Ranking antibody variants against a TerB family protein

The surface covered by this antibody Fv ran across helices, loops and a short strand of its target, a TerB family tellurite resistance protein from Bacteroidota. It was rich in acidic side chains, with a tryptophan, a phenylalanine and several aliphatic residues among them.

Target sequence: MRDRKEILKDIILINGDLSLLEKELSPYSWDVEESLIVLKGIDFVTLFKKSIEDKVTFESLVKWANLIECRDDIDFETDVLQEYIFEIANPEINGELTRERVNEIILDLEMKIERTE

Starting antibody: VH: EVQLVQSGAEVKKPGSSVKVSCKASGGTSRLFAFSWVRQAPGQGLEWMGVIVLISGRTDYAQKFQGRVTITADESTSTAYMELSSLRSEDTAVYYCARTIVTKKGTFIVYWGQGTLVTVSS VL: NFMLTQPHSVSESPGKTVTISCTRSSGDFGDYGVQWYQQRPGSAPTTVIYRNDQRLSGVPDRFSGSIDSSSNSASLTISGLKTEDEADYYCQSSESGSMSAVFGGGTKLTVL

Modelled complex:
């Protein structure tokens, strides 16, 4: 049984089948007092570039966003990341994800990362 | 557009249980969380609990803890609410609600038509 | 751990503007957000405003939401009031880290 933090790192980047990764997490208690891992802007950009390269489907991005949106053990580095996750997780009120939107998000986050360095 | 269709009205005796169903259409069950909200005659809205389908996680209002069970069947896009040990004050319209759960809050986007449950002796 | 307080009733004439208040007893609205639901007589509720000031698709732009942090209150404002706006209005909020929803007691809007 892998360490919980290692499983969460794979979920953040969709390094494997999300359904299997979620199942691998099932032995761990849902409730935690503080987050175990932080989703960073660079992680988000890395994942979204996989989708532009057709290595990850938009359906997987929606499932990914729904998996992490309300988890206590994953925190978001910035409020901007939380807003993008809300957008992606809820297409019925925010619209379907498109390649154009994915590219816009990548560019926005890359600019924000550069400005903080 | 998501639509929520609930099972029909029920008349129950005190001490029995009721199970109300709520079928969603126009989306996938993996993207839904469902809340159950009730409204007694002439009264306001009262939150009962929620299920997040993708994780199976539930949360219940303290008032109903031990009496309410919320479940879902992802394959049929159907949520269920079962309330046990019914009393006359449980007479209400029971709504299912398509719910969004985030770290900053929980809110409802679509409501079912409601199911009247009458508990009479 | 908190309560939402709304006036029991408000009334106003067609064409005018009405504001329905919602006061949170503890914790700031800005951290948790406020939602507004409309319930016409004999009908199920419908969502009007979510996340403080976002209108659900199909809701007329004469409905607006706002937050006042200094009084820890939220407002639903309806301009150009129509007779079809006559309904009960509920505010709702939640606590951080909780999947729960807390409703206000509701406000009956009468359009005279």
């Amino acid at each position: 049984m892998r360490d919980r933090k290692e499983i969460l790192k794979d979920i953040i980047l969709i390094n494997g089948d999300l359904s299997l990764l979620e199942k691998e997490l099932s032995p761990y208690s849902w409730d935690v007092e503080e987050s175990l891992i932080v989703l960073k802007g660079i992680d988000f950009v890395t994942l979204f570039k996989k989708s532009i390269e057709d290595k990850v489907t938009f359906e997987s991005l929606v499932k990914w966003a729904n998996l992490i949106e309300c988890r206590d053990d994953i925190d978001f580095e910035t409020d901007v990341l939380q807003e993008y996750i809300f957008e992606i997780a809820n297409p019925e009120i925010n619209g379907e994800l498109t390649r154009e939107r994915v590219n816009e998000i990548i560019l926005d986050l890359e600019m924000k990362i550069e400005r903080t360095e | 557009e998501v639509q929520l269709v609930q099972s029909g009205a029920e008349v129950k005796k005190p001490g029995s249980s009721v199970k109300v169903s709520c079928k969603a259409s126009g989306g996938t069950s993996r993207l839904f969380a469902f809340s159950w909200v009730r409204q007694a005659p002439g009264q306001g809205l009262e939150w009962m609990g929620v299920i997040v389908l993708i994780s199976g996680r539930t949360d219940y209002a303290q008032k109903f803890q031990g009496r309410v069970t919320i479940t879902a069947d992802e394959s049929t896009s159907t949520a269920y609410m079962e309330l046990s040990s019914l009393r006359s004050e449980d007479t209400a319209v029971y709504y299912c609600a398509r719910t969004i759960v985030t770290k900053k809050g929980t809110f409802i986007v679509y409501w079912g038509q409601g199911t009247l449950v009458t508990v009479s002796s | 751990n908190f309560m939402l307080t709304q006036p029991h009733s408000v009334s106003e004439s067609p064409g005018k503007t009405v504001t329905i208040s919602c006061t949170r007893s503890s914790g700031d609205f800005g951290d948790y957000g406020v939602q507004w639901y409309q319930q016409r007589p004999g009908s199920a509720p419908t969502t009007v405003i979510y996340r403080n000031d976002q209108r659900l698709s199909g809701v007329p732009d004469r409905f607006s939401g706002s937050i006042d942090s200094s009084s820890n209150s939220a407002s639903l404002t309806i301009s150009g009031l129509k007779t079809e706006d006559e309904a009960d209005y509920y505010c709702q909020s939640s606590e951080s880290g909780s999947m729960s929803a807390v409703f206000g007691g509701g406000t009956k809007l009468t359009v005279l």

All structures and binding outcomes here were predictions from interface models, not measurements. Antibody residues are marked HC (heavy chain) or LC (light chain), and unmarked residues belong to the target. Numbering runs sequentially along each chain. Each variant was built on the best design so far, called the working design, and compared with it.

1. The first variant combined HC S55Y in CDR-H2 with HC F107L in CDR-H3. The serine had rested against target W30, and the phenylalanine against F86 and I93. Owing to these substitutions, the complex was predicted to strengthen, and both were carried forward. The tyrosine touched E22, W30, L67, C70 and R71, with hydrogen bonds to R71 and the L67 backbone, while the leucine only grazed F86. Among other shifts, HC K103 gained a salt bridge to D75, HC R57 lost one to D72, and LC Y32 met F86. The tyrosine plausibly filled space that serine could not, although the pairing left each substitution's share unknown.

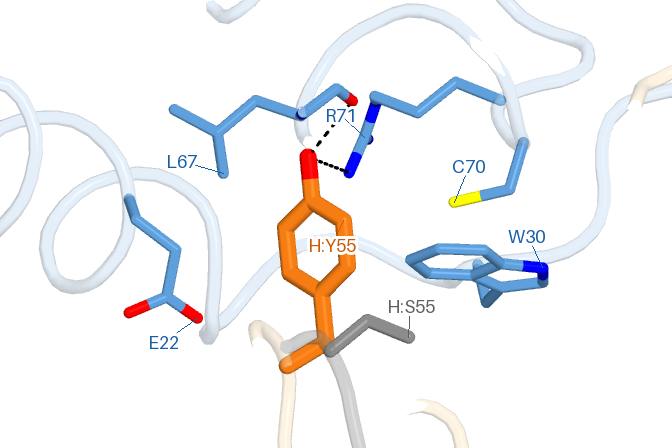
HC S55Y beside target E22, W30, L67, C70 and R71, with the old side chain in gray, the new one in orange and target residues in blue. Each close-up shows one of several predicted models, with close polar atoms joined by dashes; some don't hold up in repeat predictions, and the text doesn't count them.

2. HC R30K was paired with HC K104V. The CDR-H1 arginine had touched target P91, while the CDR-H3 lysine had formed a salt bridge with D79 and leaned on Q82. After the substitutions, the antibody was expected to hold the target about as tightly as the working design, which stayed unchanged. The new lysine found no lasting partner, the valine merely brushed Q82, and LC Y32 left F86. The bridge to D79 therefore seemed dispensable, as surface ion pairs can be when water competes for both charges.

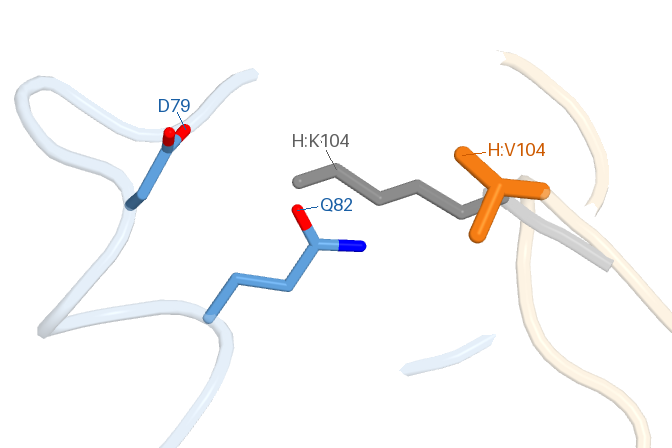
HC K104V with target D79 and Q82.

3. HC Y55N came with LC R51Y. The tyrosine had been nestled among target E22, W30, L67, C70 and R71, and the CDR-L2 arginine had paired with E83 while lying against F86. Predicted binding strength was far lower than for the working design, and the variant was dropped. Asparagine reached only W30, and the new LC tyrosine kept F86 but could not form the salt bridge. A few contacts elsewhere also disappeared. Losing both a broad aromatic contact and a complementary charge probably explained the fall, in unknown proportions.

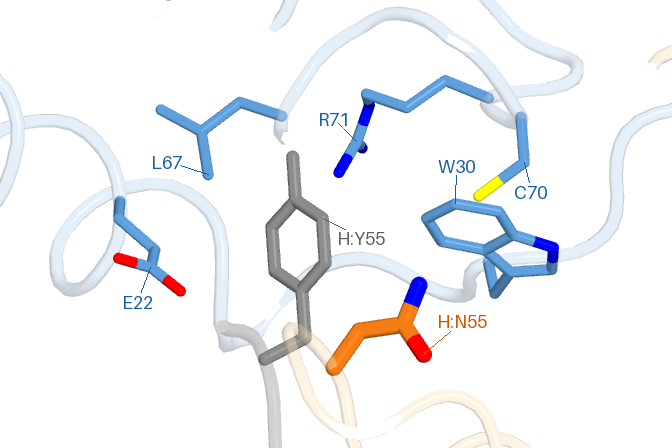
HC Y55N with target E22, W30, L67, C70 and R71.

4. LC R51Q changed only the arginine that contacted target E83 and F86. Set against the working design, this variant was predicted to bind less well and was not kept. Glutamine still lay against F86, but the salt bridge was gone, as were the contacts of HC I54 with K63 and LC Y32 with F86. Since glutamine is fairly long and polar but neutral, the result suggested that positive charge mattered beside E83.

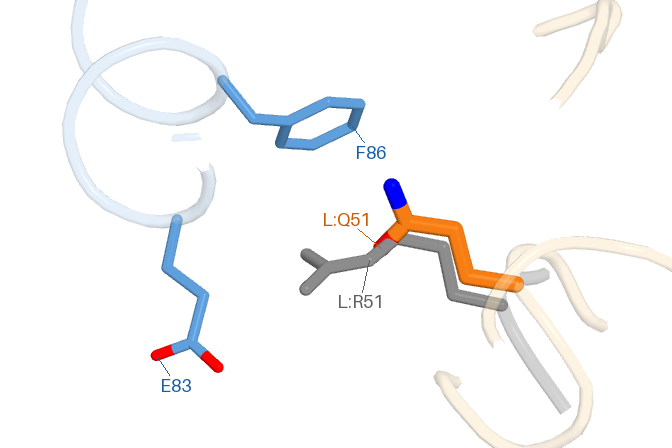
LC R51Q with target E83 and F86.

5. HC I100V was combined with LC D28S. The CDR-H3 isoleucine had sat against target F86 and N90, whereas the CDR-L1 aspartate had made no consistent contact. The modelled interface was likely as good as that of the working design, and neither substitution was adopted. Valine kept both partners and the serine stayed clear of the target, though LC Y32 lost F86. A slightly smaller branched hydrophobe apparently sufficed at HC 100.

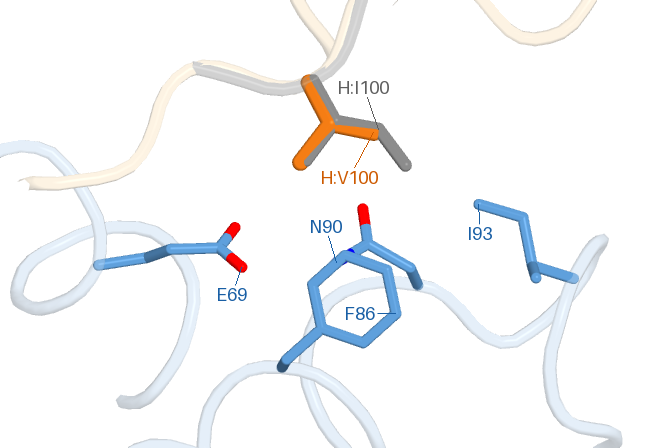
HC I100V with target E69, F86, N90 and I93.

6. HC I100S accompanied LC Y50F. Both old residues had touched target F86, with the isoleucine also reaching N90 and the framework tyrosine I93. Against the target, this variant was predicted to perform far worse than the working design, and it was discarded. The phenylalanine preserved the tyrosine's contacts, but the serine exchanged the isoleucine's for a hydrogen bond to E69. New contacts from HC V2 to E92 and HC L107 to F86 did not compensate. Lost nonpolar cover at HC 100 seemed the likelier cause, although removing the LC hydroxyl could have contributed.

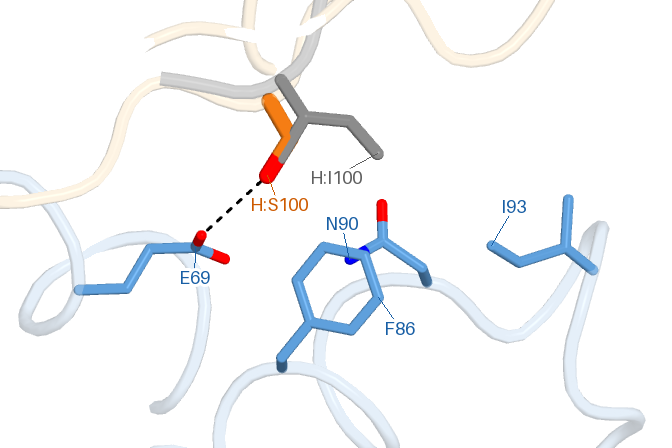
HC I100S with target E69, F86, N90 and I93.

7. HC Y55T and LC Y50P replaced two tyrosines, the first in the cluster around target W30, L67 and R71, the second against F86 and I93. Owing to the pair, the complex was predicted to weaken greatly, and the working design stood. No reliable placement of the antibody emerged, so new contacts could not be read. Threonine lacks tyrosine's reach and proline can distort a framework backbone, but either explanation remained conjecture.

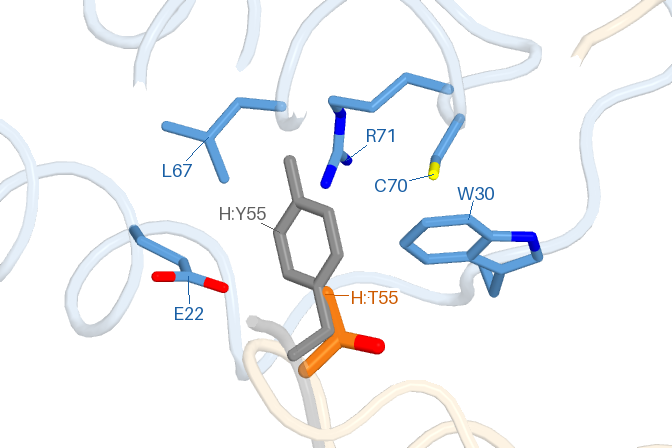
HC Y55T with target E22, W30, L67, C70 and R71.

8. HC R57A replaced a CDR-H2 arginine that had lain against target W30. After this substitution, the modelled antibody held the target more loosely than the working design did, so the arginine stayed. Alanine scarcely reached W30. Nearby, HC Y55 lost its E22 contact and its hydrogen bond to R71, and HC I54 lost K63, while HC K103 picked up C70. A large side chain here probably covered the tryptophan and helped seat the neighbouring residues.

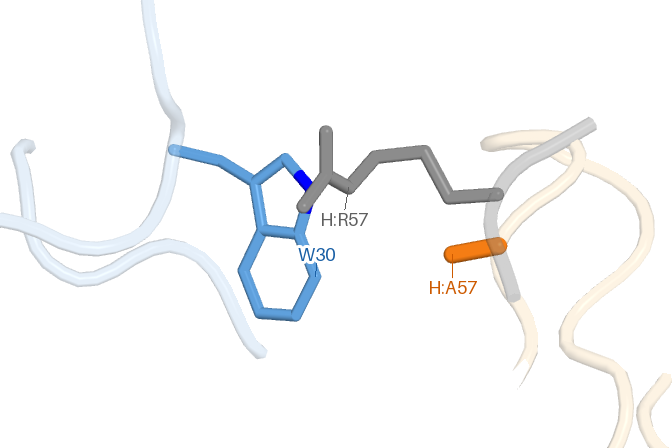
HC R57A with target W30.

9. HC K103R and HC K104R exchanged adjacent lysines. The first had touched target R71 and F76, hydrogen-bonded to the E69 and I74 backbones, and formed a salt bridge with D75. The second had contacted D79 and Q82. Computed binding strength seemed lower than for the working design, and both lysines were retained. HC R103 bonded to the backbones of E69, R71 and I74 and kept F76 but lost D75, while HC R104 switched to E83. HC Y55 traded some contacts, and HC I100 left F86. With charge conserved, arginine's broader tip may have fitted less well at one or both positions.

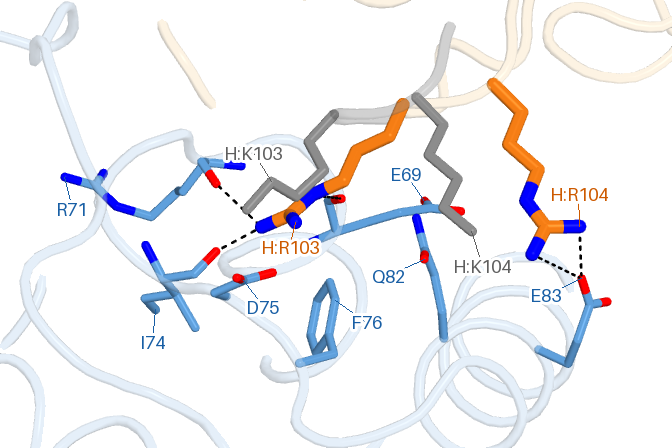
HC K103R and HC K104R with target E69, R71, I74, D75, F76, Q82 and E83.

10. HC K103Y changed just the lysine that reached target D75, F76 and the nearby backbone. Compared with the working design, its predicted binding was far inferior, and it was set aside. The tyrosine kept a backbone hydrogen bond with E69 but otherwise turned toward Q82 and E83, abandoning the strand from I74 to F76. HC Y55 also lost E22 and R71, although HC L31 gained V62 and N66. That strand appeared to suit a slender, flexible side chain with a positive tip.

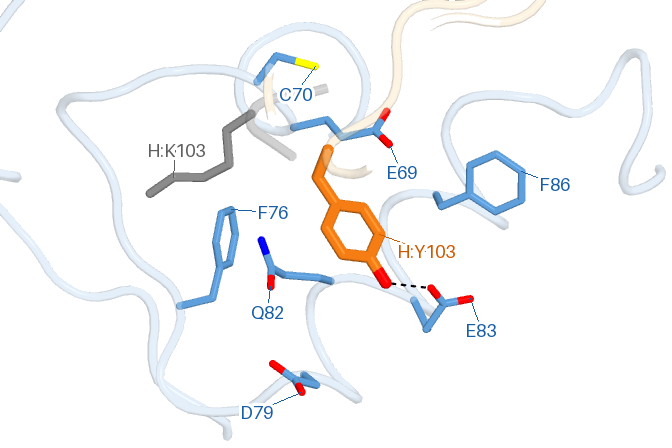
HC K103Y with target E69, C70, F76, D79, Q82, E83 and F86.

11. HC V52I lengthened a CDR-H2 valine that had only skimmed target C70. The modelled interface was likely better than that of the working design, and the substitution was carried forward. The isoleucine made no persistent target contact in this model, so the contacts did not explain the gain. Its extra carbon may have improved packing within the loop.

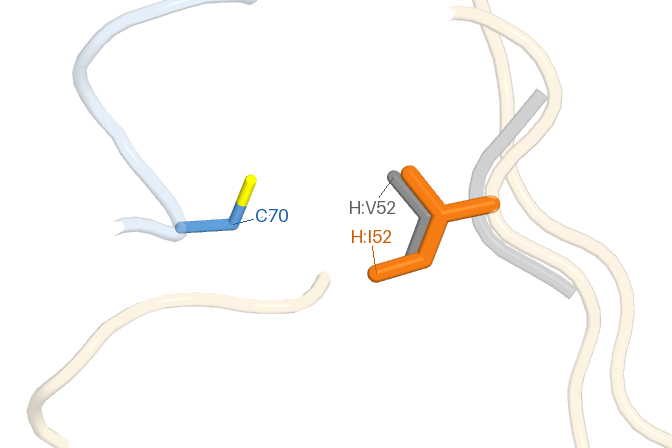
HC V52I with target C70.

12. LC Y32V replaced a CDR-L1 tyrosine that had rested on target F86. Against the target, the variant was predicted to perform on par with the working design, which kept its tyrosine. Valine made no regular contact with the target. This particular contact with F86 thus seemed to add little, in keeping with its harmless loss in variants 2 and 5.

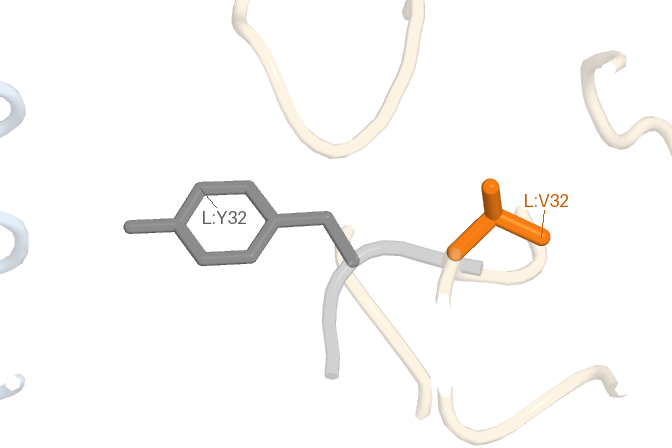
LC Y32V, with the old antibody laid onto the new pose and no target residue close enough to draw.

13. HC R30S was joined by HC R57F. In the working design's model, the first arginine formed a salt bridge with target E96 and the second lay against W30. Owing to these substitutions, the complex was expected to strengthen, and both were kept. The serine had no stable partner, while the phenylalanine maintained the W30 contact. HC I52 now met W30 too, and HC L107 settled against F86. An aromatic ring may have made a snugger nonpolar cluster around the tryptophan, but neither substitution was tested alone.

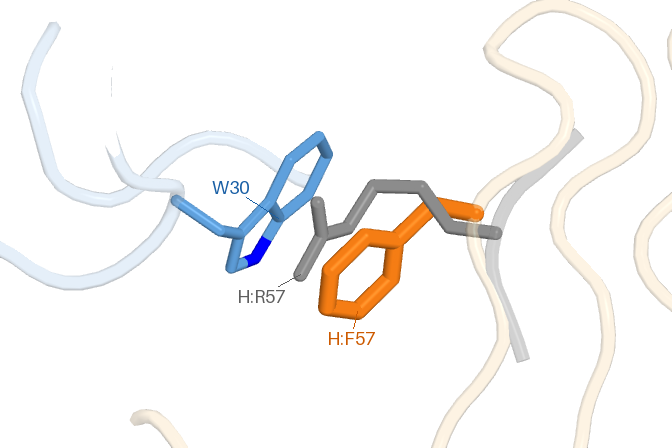
HC R57F with target W30.

14. HC F57I came with HC T102I. The phenylalanine had touched target W30, and the CDR-H3 threonine E69. After the substitutions, the antibody was predicted to hold the target more loosely than the working design, and neither was adopted. Both isoleucines kept those partners, and HC I102 added F86. However, HC I52 lost W30, HC K103 lost R71, and HC K104 lost its bridge to D79. A branched chain may have covered the tryptophan less well than a flat ring, or a larger hydrophobe beside E69 may have displaced CDR-H3.

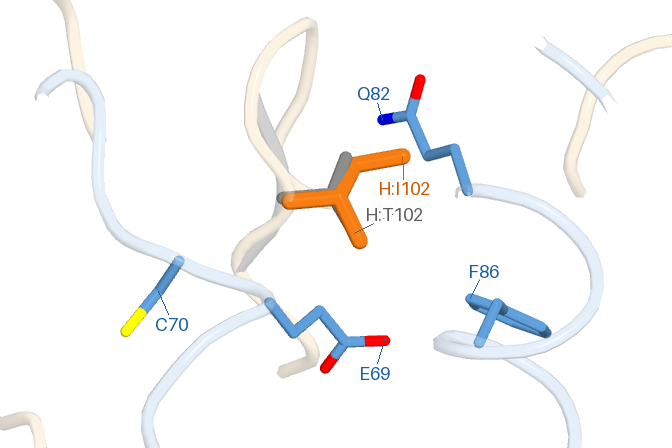
HC T102I with target E69, C70, Q82 and F86.

The best design overall was variant 13, predicted to bind far better than the start and modelled with a confident interface. It carried HC R30S, HC V52I, HC S55Y, HC R57F and HC F107L, with the light chain unchanged.

Final antibody: VH: EVQLVQSGAEVKKPGSSVKVSCKASGGTSSLFAFSWVRQAPGQGLEWMGVIILIYGFTDYAQKFQGRVTITADESTSTAYMELSSLRSEDTAVYYCARTIVTKKGTLIVYWGQGTLVTVSS VL: NFMLTQPHSVSESPGKTVTISCTRSSGDFGDYGVQWYQQRPGSAPTTVIYRNDQRLSGVPDRFSGSIDSSSNSASLTISGLKTEDEADYYCQSSESGSMSAVFGGGTKLTVL

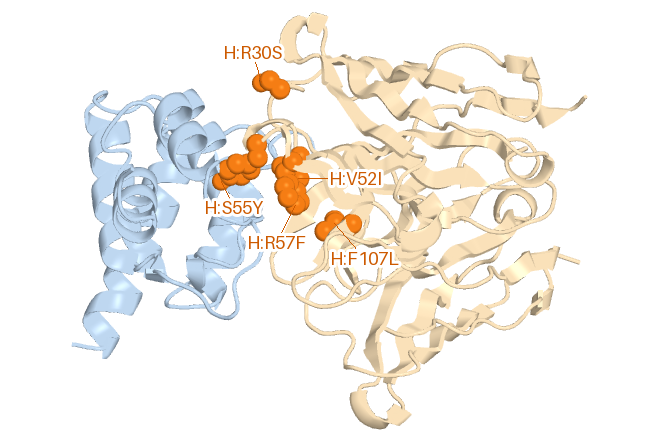
The whole final complex, with the target in pale blue, the antibody in pale orange and side chains that differ from the start as orange spheres.

The predictions favored a binder that engaged three parts of this target. Around W30, L67 and R71, the best combination was tyrosine at HC 55, offering both a ring and hydrogen bonds, with phenylalanine at HC 57 and isoleucine at HC 52. Along the strand from I74 to F76, they favored lysine at HC 103. Around F86, they favored a branched hydrophobe at HC 100 and arginine at LC 51 to pair with E83, with an aromatic residue retained at LC 50. HC 30, HC 104, LC 28 and LC 32 appeared more forgiving.

The predictions argued against alanine at HC 57, tyrosine at HC 103 and a neutral residue at LC 51. On the less direct evidence of paired substitutions, they also discouraged small polar residues at HC 55 or HC 100, proline at LC 50, arginines at both HC 103 and HC 104, and isoleucines at both HC 57 and HC 102. Even on this acidic surface, positive charge seemed to help only in particular places.